A binder for the bacterial chemotaxis protein CheW faced a mixed chemical problem at this site. Aliphatic side chains lay beside acidic and basic ones, along strands and loops with exposed backbone groups. Covering such a surface means burying its nonpolar parts while compensating its polar groups for the water they lose.

The target sequence was: MNASIHQGNEHAPDGSLGGKYLTFKLGDEEYGVQILKVREIIGLMDITKVPQMPSYVKGVINLRGKVIPVIDLRTKFSLPQVEYTDQTCIIVIDVGGMVGTIVDSVQEVADISGEEIEPPPPMSSEVNSEIILGLAKSKENVKILLDIDKVLDVHQLQNVLDSAETQAEPQA

The starting design, a helical minibinder of 67 residues, was: MEEIIREAKEYIKENGYITVEEAKEFLRKHGLEDDVEEFFEFIKSLGADRLNYREFKILFEIWMANQ

All the structures and outcomes described here were predicted by computation, and none was checked by experiment.

At the start, the binder used its third and fourth helices. On helix 3, F42 rested against target I41, I42 and C89, S45 hydrogen-bonded to the backbone of target G43, and E38 lay near the like charge of target E40. On helix 4, I58, I62 and A65 covered mostly nonpolar surface, E61 formed a salt bridge with target K20, and R54 and N66 hydrogen-bonded to the target's backbone.

Trial 1 made the replacement F42R in helix 3, and the modelled interaction got stronger. The phenylalanine had touched target I41, I42 and C89, whereas the arginine lay against target E40, with the positive target R64 nearby. A positive side chain beside the acidic E40 may have been worth more than the lost nonpolar contact and any repulsion from R64. F42R was carried forward.

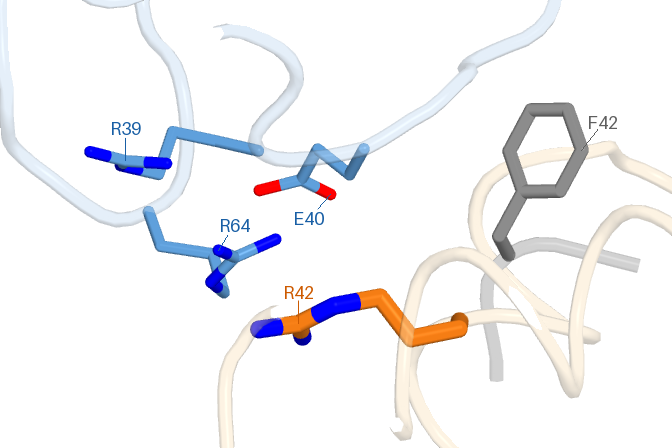
F42R, with the old binder laid onto the new pose, showing the old side chain in gray, the new one in orange, and target R39, E40 and R64 in blue. Only one of the repeated predictions is pictured each time, with dashes for its possible hydrogen bonds; a bond that most other predictions lack is treated as absent in the text.

Trial 2, R54L in helix 4, was predicted to be severely damaging. The arginine had hydrogen-bonded to the backbone of target V106 and Q107, and with leucine the binder could not be placed reliably on the target. A leucine side chain cannot donate hydrogen bonds, so the replacement probably removed an anchor to this strand. R54 stayed.

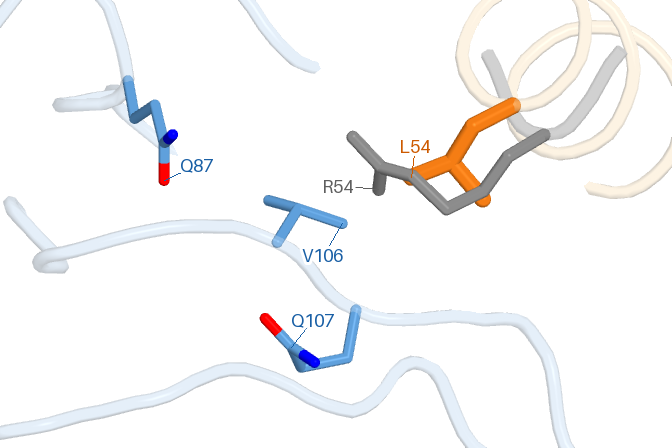
R54L beside target Q87, V106 and Q107.

In trial 3, R42Q weakened the modelled interaction. Glutamine still lay against target E40 and brought no like charge near target R64, while binder I58 gained contact with target V109. Since these changes did not compensate, the arginine's charge seemed to offer something that a neutral polar group could not. Arginine was retained.

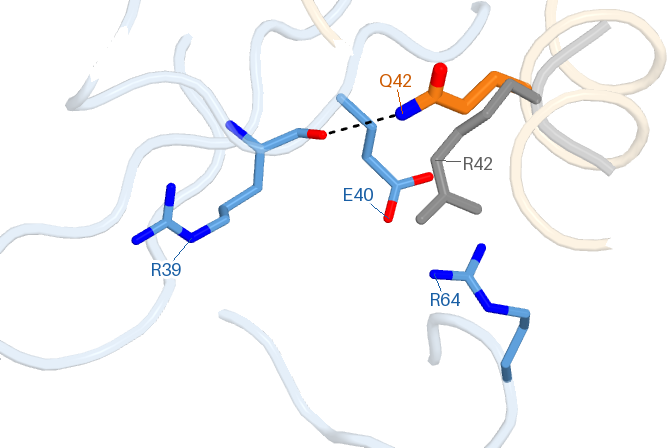
R42Q with target R39, E40 and R64.

Trial 4 introduced A65W near the end of helix 4, and the modelled interaction became much weaker. Alanine had sat against I35 in a target helix, but the tryptophan variant had no dependable bound arrangement. The rigid indole may have been too large for a place where a methyl group had fitted, and it was not kept.

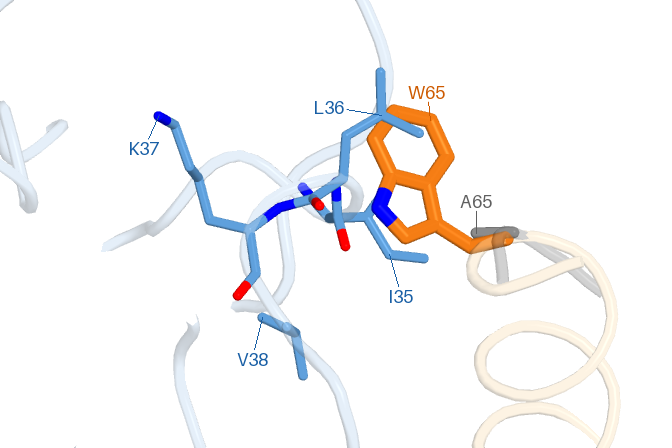
A65W, with the variant laid onto the earlier design's pose, near target I35, L36, K37 and V38.

Trial 5, A48K in the loop between helices 3 and 4, was predicted to be advantageous. Neither alanine nor lysine made a lasting contact with the target, so the contacts did not explain the gain. An effect on the loop's shape or the binder's overall charge was possible. A48K joined F42R in the best design so far.

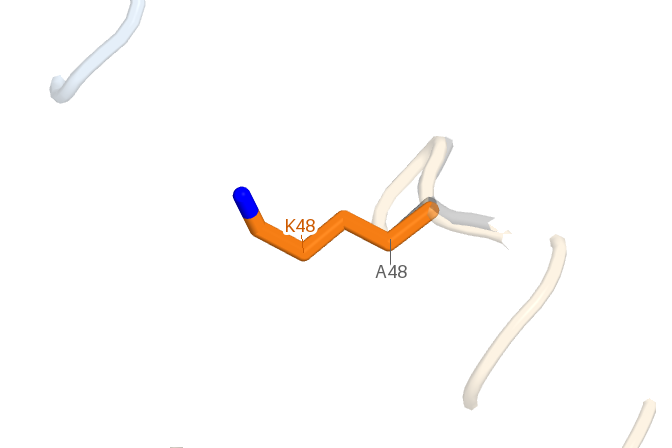
A48K, with no target residue close enough to be drawn.

With R42E in trial 6, the modelled interaction weakened sharply. In the best design so far, R42 now formed a salt bridge with target E40. Glutamate paired with target R64 instead, but it also put a negative charge beside E40. Binder S45 lost its packing against target I42 and its backbone hydrogen bond with target G43, and binder L46 lost contact with target I41. Changing charge partners apparently disturbed the neighboring turn of helix 3, which illustrates why a new salt bridge must be judged with its surroundings. R42 remained.

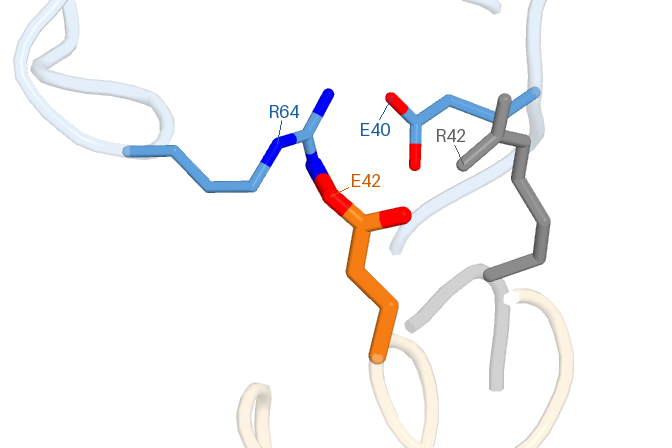
R42E, with the old binder laid onto the new pose, beside target E40 and R64.

Trial 7 placed L46F in helix 3 and strengthened the modelled interaction. Like leucine, phenylalanine packed against target I41, but residue 46 now also made a main-chain hydrogen bond with the backbone of target G43. The ring could not make that bond itself, so it presumably helped seat the helix where the backbones could meet. L46F was carried forward.

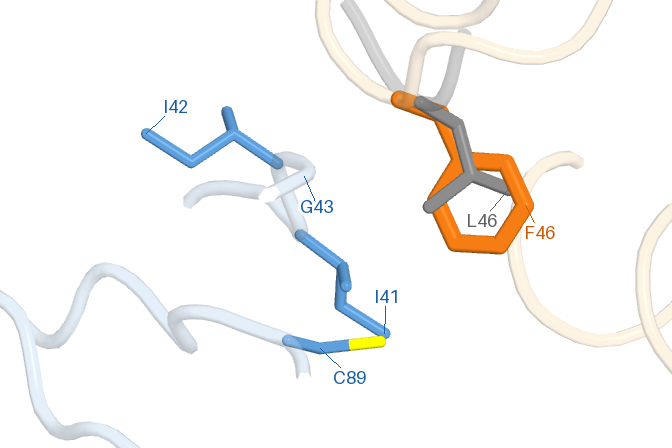
L46F among target I41, I42, G43 and C89.

At the same position, F46I in trial 8 was predicted to be damaging. Isoleucine only grazed target I41, I42 and G43, and the backbone hydrogen bond disappeared. Leucine, phenylalanine and isoleucine are all hydrophobic, so their differences probably came from shape and reach. Isoleucine branches close to the backbone and extends less far than the aromatic ring. F46 was kept.

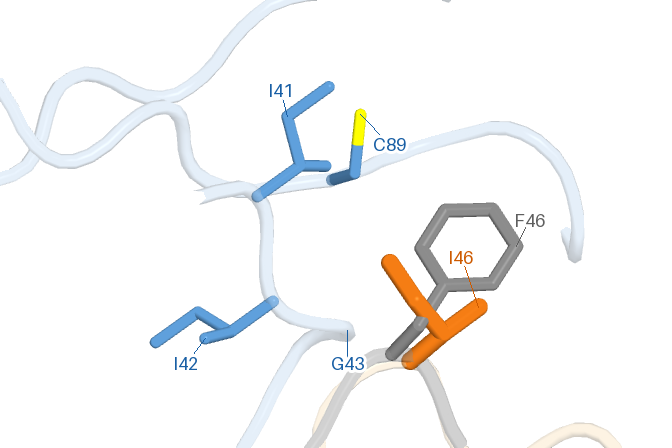
F46I among target I41, I42, G43 and C89.

Trial 9 made the replacement N66E at the end of helix 4, and the modelled interaction got weaker. Asparagine had hydrogen-bonded to the backbone of target V38 and R39, and had both bonded to and packed against the R39 side chain. Glutamate hardly reached R39 despite their opposite charges, and a new hydrogen bond from binder R42 to the R39 backbone did not make up the difference. An amide can both donate and accept hydrogen bonds while a carboxylate only accepts, which likely made asparagine the better match. N66 stayed.

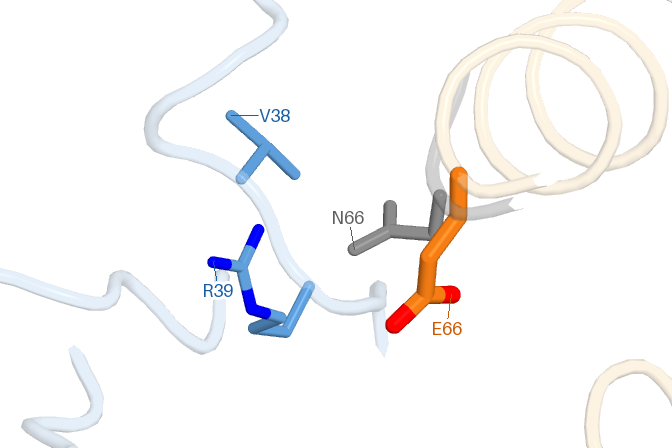
N66E next to target V38 and R39.

Trial 10, I62A in helix 4, was predicted to be highly damaging. Isoleucine had contacted a nonpolar patch formed by target L22, I35, V38 and I41, and with alanine no convincing complex emerged. A methyl group probably left too much of this central patch unfilled, and the replacement was dropped.

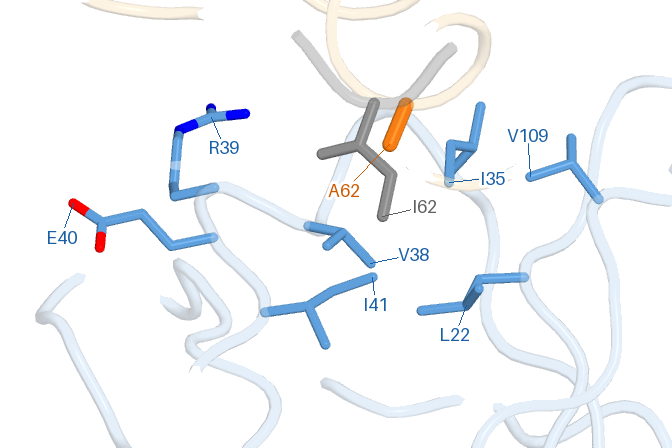
I62A with target L22, I35, V38, I41 and their neighbors.

In trial 11, A65R made the modelled interaction weaker. Arginine touched target I35 just as alanine had, so the contacts gave no clear cause. Taken with the tryptophan result, this suggested limited room, which a flexible chain could cope with better than a rigid ring. The nearby positive charges of target K37 and R39 may also have counted against arginine. Alanine was retained.

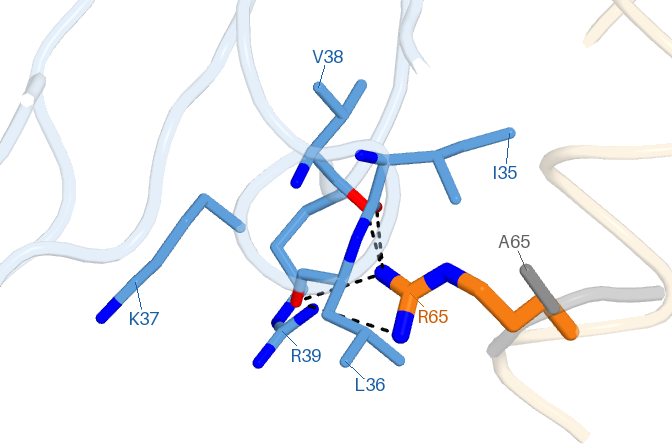
A65R near target I35, L36, K37, V38 and R39.

Trial 12 combined I62V and W63F in helix 4, and the pair was predicted to be advantageous. Valine kept the contacts with target I35 and V38 but gave up those with L22 and I41. Residue 63 had no persistent target contact before or after, while binder I58 gained contact with target Q107. The smaller side chains may have let the helix settle differently, but neither replacement was tried alone, so neither could be given the credit. Both were carried forward.

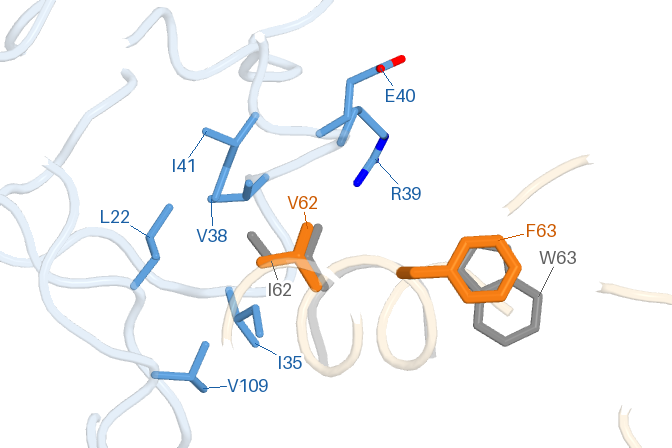
I62V and W63F with target L22, I35, V38, I41 and their neighbors.

Trial 13, I58T in helix 4, was predicted to be tolerated, with essentially no change in the interaction. Isoleucine had lain along target V106, Q107 and E108, whereas threonine touched only E108. Meanwhile, binder R54 gained packing against target Q107, and binder L59 against target I41. These neighbors may have made up for the smaller, more polar residue. Without a clear gain, the best design so far kept I58.

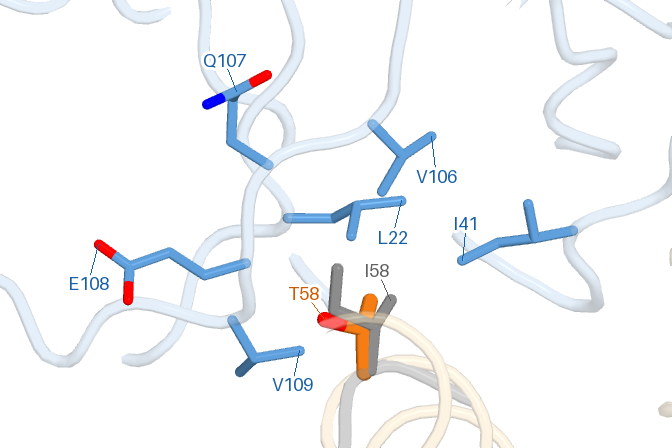
I58T with target L22, I41, V106, Q107, E108 and V109.

Trial 14 paired R42L in helix 3 with E61Y in helix 4, and the modelled interaction got weaker. Leucine stayed against target E40 but could not form the salt bridge. Tyrosine kept the glutamate's contact with target V109 and added packing against target K20. A cost from losing the positive charge would have agreed with the earlier results at position 42, although the effects of the two replacements could not be separated. Neither was adopted.

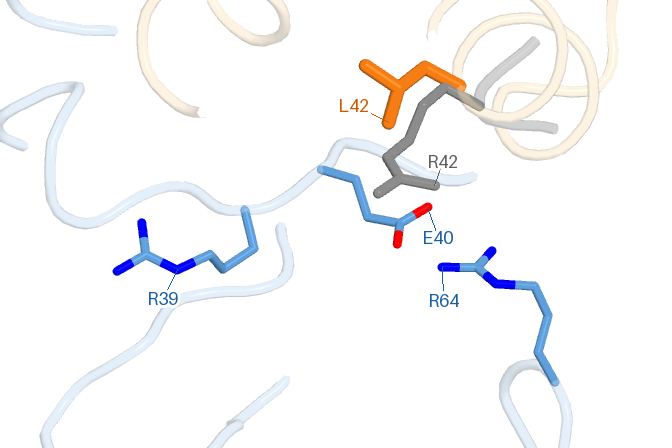
R42L with target R39, E40 and R64.

Trial 15 restored the starting residue through R42F, which was predicted to be strongly damaging. Phenylalanine now lay against target E40, without its original nonpolar contacts. The salt bridge was gone, and binder N66 lost its hydrogen bond to the backbone of target R39. Covering a carboxylate with a nonpolar ring, with no countercharge, was a plausible source of the penalty. R42 stayed.

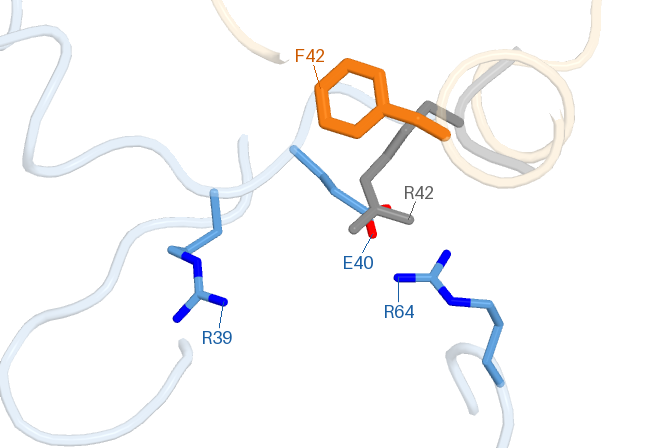
R42F with target R39, E40 and R64.

In trial 16, R42K left the modelled interaction about as strong as before. Lysine reproduced the arginine's packing and salt bridge with target E40, as well as its proximity to target R64. Since the neutral and acidic variants had all fared worse, positive charge on a long side chain appeared to matter more than arginine's particular shape. Lysine offered no clear advantage, so arginine was kept.

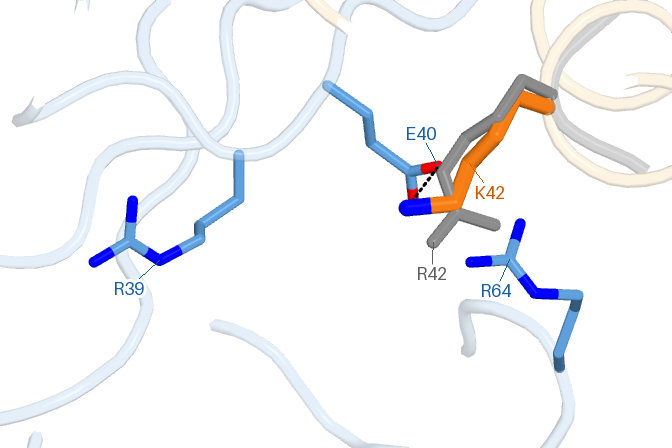
R42K with target R39, E40 and R64.

The best design overall came from trial 12 and carried F42R, L46F, A48K, I62V and W63F. Its modelled interaction was far stronger than that of the starting design, and its interface was predicted with confidence.

Its sequence was: MEEIIREAKEYIKENGYITVEEAKEFLRKHGLEDDVEEFFERIKSFGKDRLNYREFKILFEVFMANQ

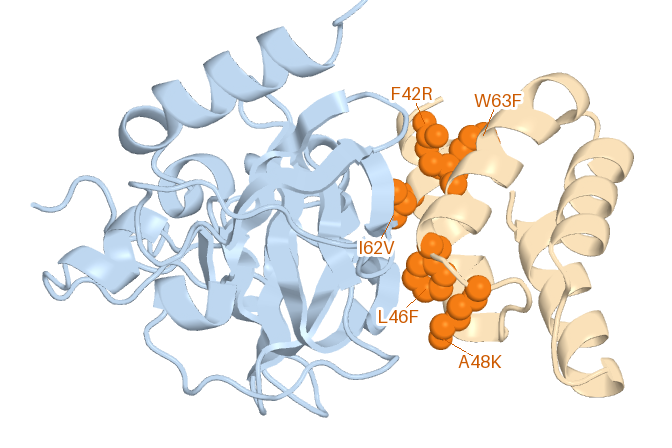
The whole final complex, with the target in pale blue, the binder in pale orange, and the side chains that differ from the start as orange spheres.

On helix 3 of the binder, the predictions favored arginine or lysine at position 42 to pair with target E40, even with target R64 close by. They favored phenylalanine over leucine or isoleucine at position 46, where it packed against target I41 and, alongside binder S45, met the backbone of target G43. On helix 4, they favored hydrogen-bond donors for the target's backbone, with R54 reaching target V106 and N66 reaching target V38 and R39. Between these anchors, the preferred residues were a medium-sized aliphatic one at position 62, against target I35 and V38, and a small one at position 65, against I35. Position 58 accepted either isoleucine or threonine. Away from the contacts, lysine was favored at position 48, while F63 was supported only in combination with V62.

The predictions argued against acidic or uncharged residues at binder position 42, bulky ones at position 65, and shrinking position 62 to alanine. They also disfavored trading the side chains that bonded to the target's backbone for a nonpolar group at position 54 or a seemingly complementary negative charge at position 66.